The target is NAD(P)H-flavin oxidoreductase.

Target sequence: MRVLELAKNRKTVRKFLPDKPPKEDILKAIEAAKEAPSGMNAQPWKFVIIDDHWLKAKIREVCEEVEKKFHEKVSGELGEWLKEKGFTPEKPFLSEAPYLILVFGHTKAPYWLQSTWTAIGYLLLALEELGLGTVTYTPPNPKPVEELLNVPKDYKLQTILPVGYPADPKPKYERKKLEDVVSFNGF

Starting binder sequence: SMTYNEEVKHLLSLLIRYLERTEREDPSASEEIEPILEILRKGKADEKVTLSSLLSELGEYEDNEYAQTVMRFLFYLEEYLERNGIEPDR

Predicted starting complex, target first:
Amino acid sequence: MRVLELAKNRKTVRKFLPDKPPKEDILKAIEAAKEAPSGMNAQPWKFVIIDDHWLKAKIREVCEEVEKKFHEKVSGELGEWLKEKGFTPEKPFLSEAPYLILVFGHTKAPYWLQSTWTAIGYLLLALEELGLGTVTYTPPNPKPVEELLNVPKDYKLQTILPVGYPADPKPKYERKKLEDVVSFNGF
Amino acid sequence: SMTYNEEVKHLLSLLIRYLERTEREDPSASEEIEPILEILRKGKADEKVTLSSLLSELGEYEDNEYAQTVMRFLFYLEEYLERNGIEPDR
């Protein structure tokens, strides 16, 4: 089953080759995502594709400032723990990926959150089929990005997807066994 | 190289100390902090605590700023454990 193979192979990718995929492949992935079911058929999603180098750098800067403020807030032992575990405010994938796809939900629509993330799920599998890697990155505070892009108040940033040809050697992590997540006729 | 349980317990110790200090410095926050401390202390005492069980209990306090900070660290730890292939013991 093709969908099962894509789901098994898909992993989080935070490092990318410099080669820029064709814009047509990004659009094809979104073509699949927009076919997701939604509450009341509201289709409450908006996709913003960014390939401009300056704008990717600005988005990175804005996101890193939000991350830095959080790291400063928790200074001391927790701040040292973040450094020790290799967590820094830096998000190089936001400028190093050839594309960013920003996904917004229209907050006035019924079931907008569930619908938007269903479409994101479709997007992740479509990107995998096209040989493209990604990660779902959501900054702690999405508002500075929303302000940067003049996003209408009824839309809320759900995730930023850096997209490119994968160069991340880390393996996919194990998933629970099917029997551990399935029950028949009861929980 | 620490195990899953050691990593969780270590972070819980740090979070408990952080919240205890925060409460000492601002006693008016005690009403918001103490329910979160109770969850963390219970988790630290539990031989088989998991990130999943902690996140489930903290979910009842999703509007609490201290719960939000704690959950964010639990997500950081989850990412670290995933990157390094560190899984719960059976």

Every structure and outcome here is a computer prediction, not an experimental measurement.

The first design changes the binder's E to W at position 7, E to Y at 65 and R to W at 72. The prediction is a large regression from the starting binder. In the original, E7 forms a salt bridge with target K85, E65 grazes target K73, and R72 pairs with target E67 while resting against F70 and P140. Aromatic rings cannot supply those charges, but the model finds no reliable placement for the variant, so the cause is uncertain. The starting binder remains the current lead.

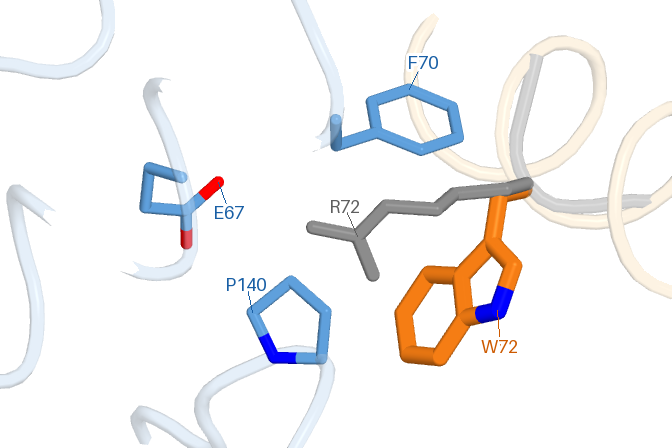
R to W at position 72, with the variant laid onto the earlier pose near target E67, F70 and P140; close-ups show old side chains in gray, new ones in orange and target residues in blue. Each close-up shows one of several predicted models, with close polar atoms joined by dashes; only those that persist from model to model count as bonds in the text.

Next come R to L at position 72 and Y to V at 76 on the binder, and predicted binding goes down. L72 still touches target F70 but loses E67 and P140. V76 keeps the tyrosine's contacts with target W81, L82 and F87, without its hydrogen bond to E67. Both polar links to that glutamate vanish together, a plausible reason for the loss. The lead is unchanged.

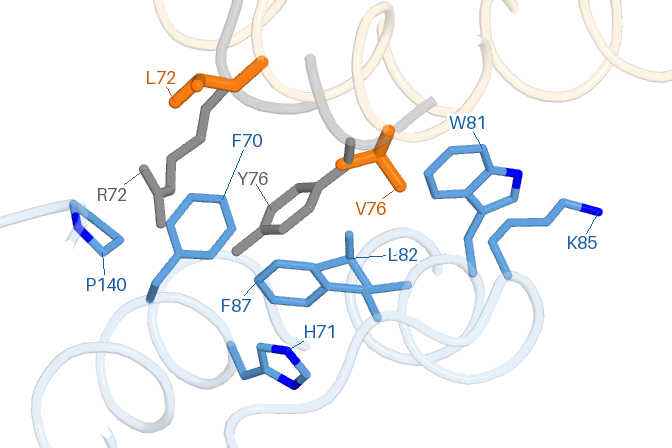
Y to V at position 76 and R to L at 72, with target F70, H71, W81, L82, K85, F87 and P140.

In this model, E to K at position 79, Y to H at 80 and G to N at 85 leave the binder no better or worse at binding. K79 gives up a salt bridge with target R14 but stays against F87. H80 keeps target K85 and loses F87, while N85, in a loop, only brushes the target. The R14 salt bridge looks dispensable here. None of these substitutions is kept.

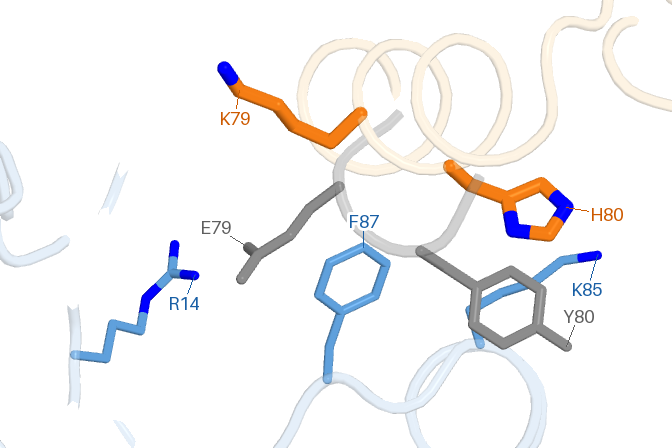
E to K at position 79 and Y to H at 80, with target R14, K85 and F87.

A variant with L to F at position 11, Y to R at 18, F to L at 73 and Y to L at 76 is predicted to bind about as well as the current lead. On helix 1, F11 reaches target L78 as well as W81, and R18 adds hydrogen bonds to the target backbone at K73 and S75. On helix 4, L73 loses target L78 and W81, and L76 retains only F87. Gains on one helix may offset losses on the other, and the lead stays.

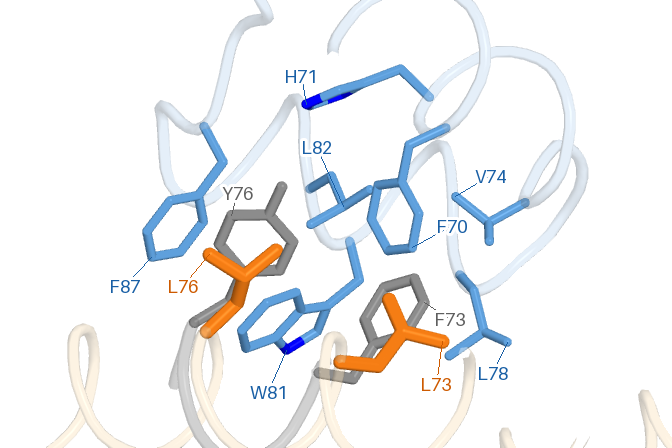
F to L at position 73 and Y to L at 76, with target F70, H71, V74, L78, W81, L82 and F87.

My read on the prediction for R to A at position 17, Y to M at 76, E to H at 79 and E to D at 87 is probably no real difference. A17 drops a salt bridge with target E77. M76 preserves packing on target W81, L82 and F87, though it loses the bond to E67. H79 trades the salt bridge with target R14 for contact with Y173, and D87 no longer sits near the like charge of target E174. The lead holds, and the hydroxyl of its Y76 appears not to be essential.

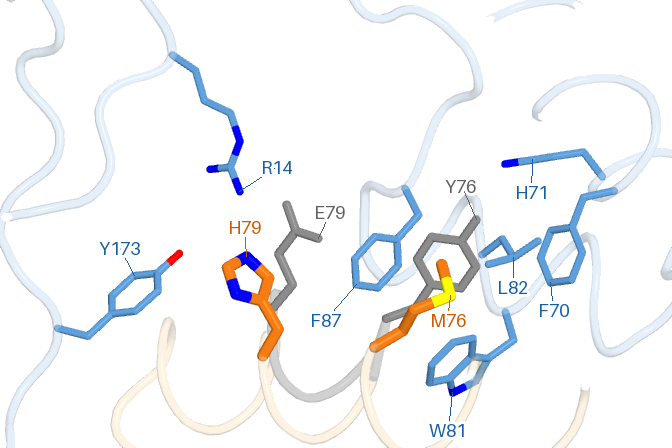
Y to M at position 76 and E to H at 79, with target R14, F70, H71, W81, L82, F87 and Y173.

The next design carries H to V at position 10, Y to S at 76, L to E at 77 and Y to D at 80. Predicted affinity worsens sharply, and no dependable complex emerges. In the lead, H10 only skims target W81, but Y76, L77 and Y80 together cover the target's W81, L82 and F87. Putting serine and acids against that oily patch is a likely problem, though no single substitution can be blamed. The design is dropped.

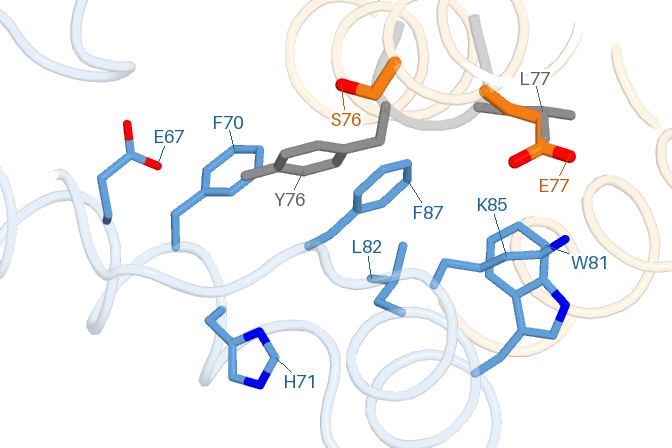
Y to S at position 76 and L to E at 77, with target E67, F70, H71, W81, L82, K85 and F87.

For T to I at position 69, Y to W at 80 and E to N at 87, the model reports essentially no change from the current lead. Where threonine made only glancing contact, I69 settles against target F70 and K73. W80 touches target K85 and F87 just as tyrosine did, and N87 removes the like charge near target E174. These reasonable-looking changes bring no net benefit and are not carried forward.

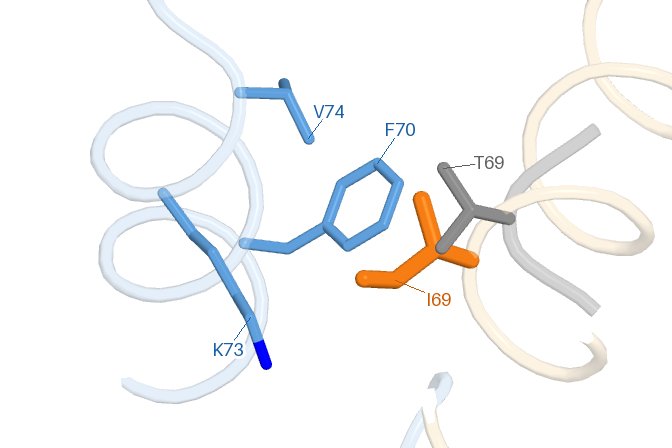
T to I at position 69, with target F70, K73 and V74.

With E to I at position 7, R to Q at 21 and R to F at 72 on the binder, computed binding falls. I7 loses the salt bridge with target K85, and position 21 makes no lasting contact either way. F72 preserves the packing on target F70 and P140 but, like leucine earlier, offers E67 no polar partner. Packing alone may be insufficient at 72, although position 7 could share the blame. The lead is retained.

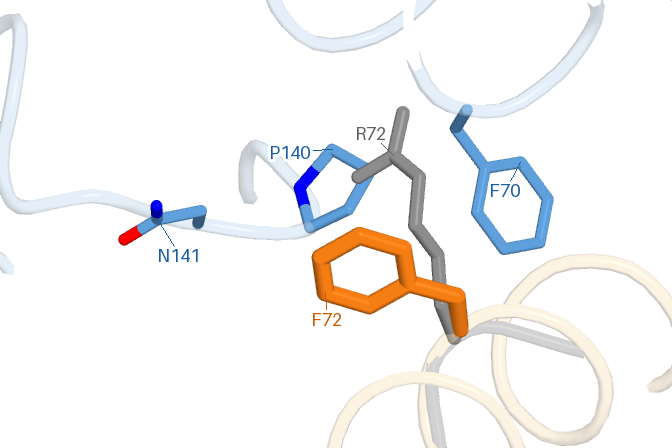
R to F at position 72, with the old binder laid onto the new pose beside target F70, P140 and N141.

L to F at position 14, R to K at 72, L to R at 77 and R to G at 83 appear, in this model, to leave the binder far worse at binding. No trustworthy pose is found. The lead's L14 and L77 both lie against target W81, R72 pairs with E67, and R83 makes a backbone hydrogen bond with target Y173. This is another charge at 77 in a design that collapses, suggesting the site needs a nonpolar residue, though glycine could also loosen helix 4. Nothing is kept.

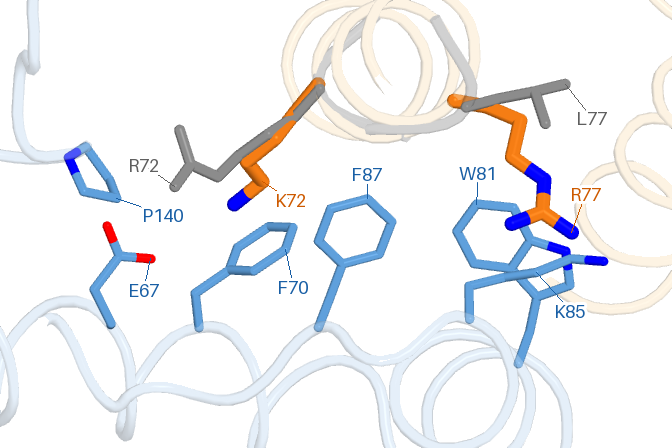
R to K at position 72 and L to R at 77, with the variant laid onto the earlier pose near target E67, F70, W81, K85, F87 and P140.

The variant with F to M at position 73, L to A at 77 and R to D at 83 is a stronger predicted binder than the current lead. M73 gives up target V74 but holds F70, L78, W81 and L82, and the small A77 still reaches W81. The clearest change is at 83, where arginine sat near the like charge of target K170. Aspartate forms a salt bridge with that lysine and adds a hydrogen bond to target Y173. Turning repulsion into attraction is an appealing explanation, but it is not tested alone. This design becomes the current lead.

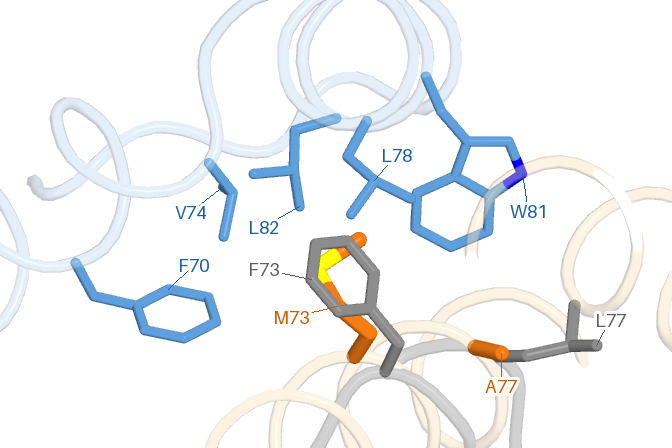
F to M at position 73 and L to A at 77, with target F70, V74, L78, W81 and L82.

I read the prediction for L to F at position 15, A to V at 77 and Y to D at 80 as probably no change in affinity. F15 stays on target L78 and V77 stays on W81. D80 keeps its place by target F87 and forms a salt bridge with K85, as binder E7 loses its own bridge to that lysine. Aspartate at 80 can therefore be tolerated, despite appearing in an earlier collapse. The lead is not replaced.

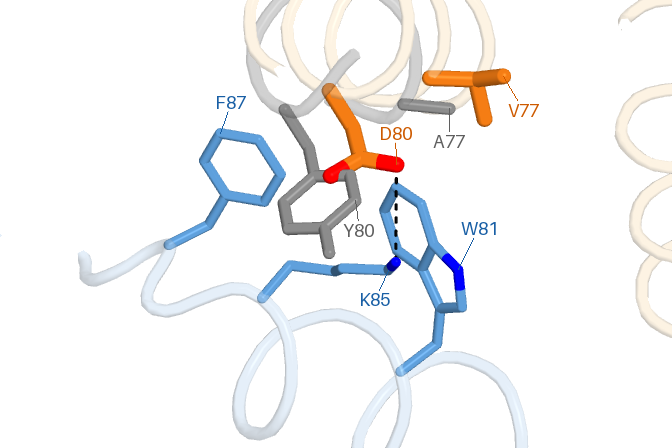
Y to D at position 80 and A to V at 77, with target W81, K85 and F87.

With L to R at position 14 and N to T at 84, predicted affinity is maintained. The binder's new arginine keeps leucine's packing on target E77 and W81, adding a hydrogen bond to the E77 backbone and a salt bridge with target E84. Position 84 of the binder stays out of steady contact. The contacts do not explain why the extra bonds bring no gain, and neither substitution is adopted.

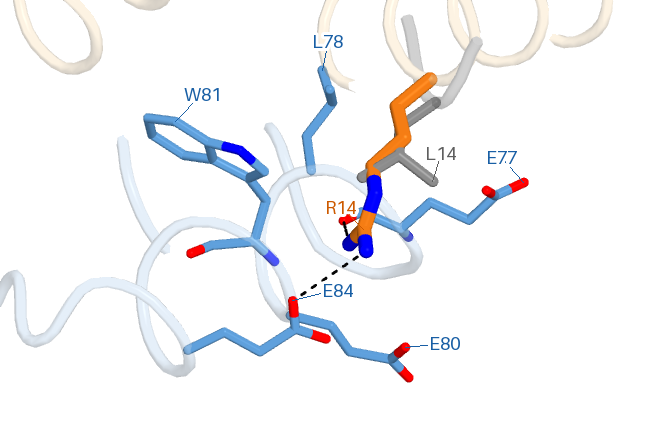
L to R at position 14, with target E77, L78, E80, W81 and E84.

E to L at position 7, E to S at 65, Y to H at 76 and E to Q at 82 give a predicted regression from the current lead. L7 swaps the salt bridge with target K85 for packing on K85 and W81, S65 loses a faint contact, and Q82 gains hydrogen bonds to target R14 and Y173. The lead's Y76 bonds to both target E67 and H71. Histidine keeps those bonds but leaves F70, W81 and L82 for T88 and P89. Lost hydrophobic cover may contribute, although leucine at 76 shed some too without a net cost. The lead stands.

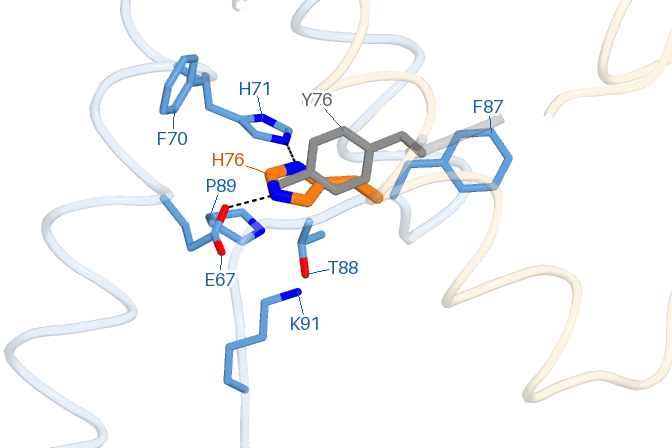
Y to H at position 76, with target E67, F70, H71, F87, T88, P89 and K91.

R to Y at position 72 and E to K at 82 on the binder send predicted binding up. In the current lead, R72 rests on target F70 and P140 but no longer pairs with E67. Tyrosine keeps that packing and hydrogen-bonds to E67, which leucine and phenylalanine could not do. K82 lies against target Y173 just as glutamate did, so the contacts point to Y72 as the likelier contributor. Both substitutions enter the new lead.

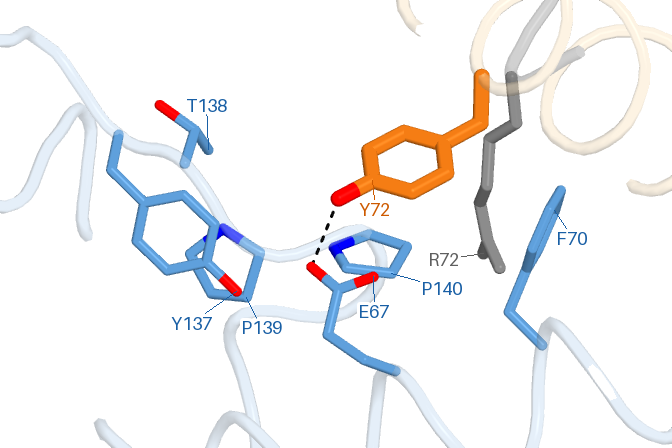
R to Y at position 72, with target E67, F70, Y137, T138, P139 and P140.

In this model, E to Q at position 79, L to I at 81, K to E at 82 and G to Q at 85 leave the binder better at binding. Q79 adds target R14 to its contact with F87. Positions 81 and 85, previously out of steady contact, now reach target Y173 and P171 respectively, and the restored E82 stays on Y173. Binder D83 gains a salt bridge with target R14 while losing a hydrogen bond to Y173, whose backbone partner is now binder I86. A broader grip on this target loop may explain the gain, and the design takes the lead.

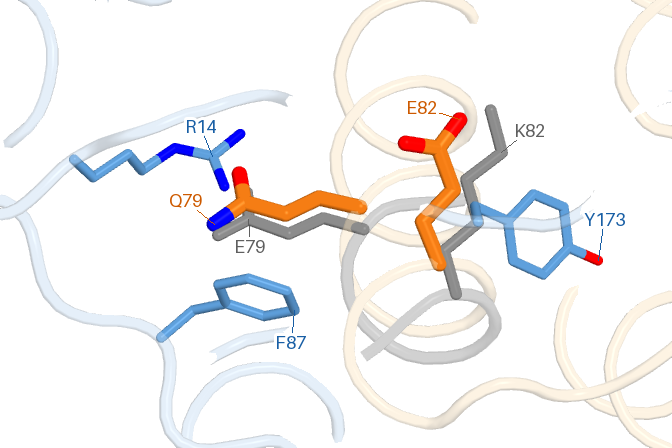
E to Q at position 79 and K to E at 82, with target R14, F87 and Y173.

The variant with T to Y at position 69, Y to W at 80 and E to Y at 87 is predicted to be a much weaker binder. Y69 loses threonine's hydrogen bond to target K73 and reaches toward V74 and L78, while binder Y18 loses its hold on K73 and V74. W80 keeps target K85 and F87, and Y87 stays against E174. Since W80 and isoleucine at 69 were tolerated earlier, crowding by the larger ring at 69 is a reasonable suspicion, though Y87 cannot be excluded. The lead is unchanged.

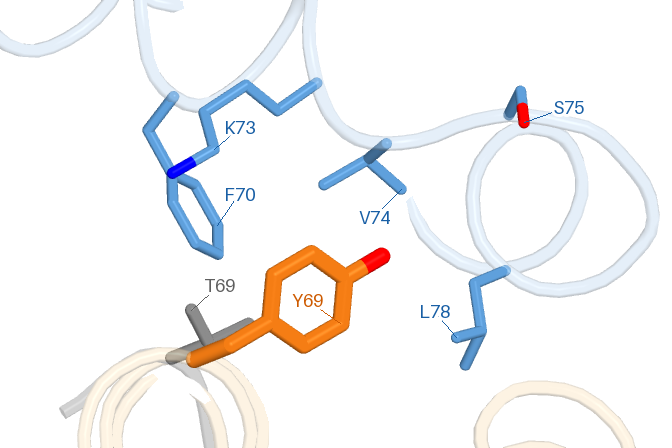
T to Y at position 69, with target F70, K73, V74, S75 and L78.

The best design overall is that lead, with Y72, M73, A77, Q79, I81, D83 and Q85. It has a confidently modelled interface and is predicted to bind far better than the starting binder.

Its sequence is: SMTYNEEVKHLLSLLIRYLERTEREDPSASEEIEPILEILRKGKADEKVTLSSLLSELGEYEDNEYAQTVMYMLFYAEQYIEDNQIEPDR

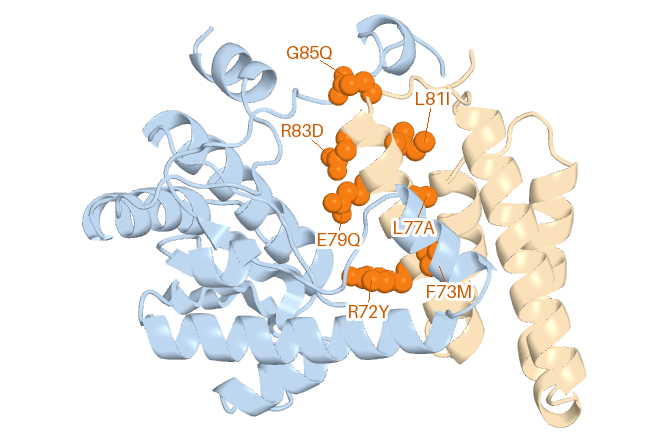
The whole final complex, with the target in pale blue, the binder in pale orange and side chains that differ from the start as orange spheres.

The predictions favor a binder whose helix 4 covers the target's hydrophobic patch of F70, L78, W81, L82 and F87. That calls for a sizeable nonpolar side chain such as methionine at binder position 73, tyrosine or a long hydrophobic residue at 76, and an uncharged, nonpolar one at 77, where alanine suffices. At 72, tyrosine is favored, apparently because it both packs on target F70 and P140 and bonds to E67. Farther along, the best design places an acid at 83 near target R14 and K170, with Q79, I81 and Q85 extending contact to R14, Y173 and P171. Helix 1 supports this with leucines at 11, 14 and 15 against target W81 and L78, and Y18 beside K73 and V74.

Binder positions 79, 80 and 82 accept varied chemistry, and extra polar bonds from helix 1 bring no clear predicted gain. The choices to avoid, each seen only alongside other substitutions, are a charge at 77, a side chain at 72 that packs without engaging target E67, valine, serine or histidine at 76, a bulky ring at 69, and a hydrophobic replacement for E7.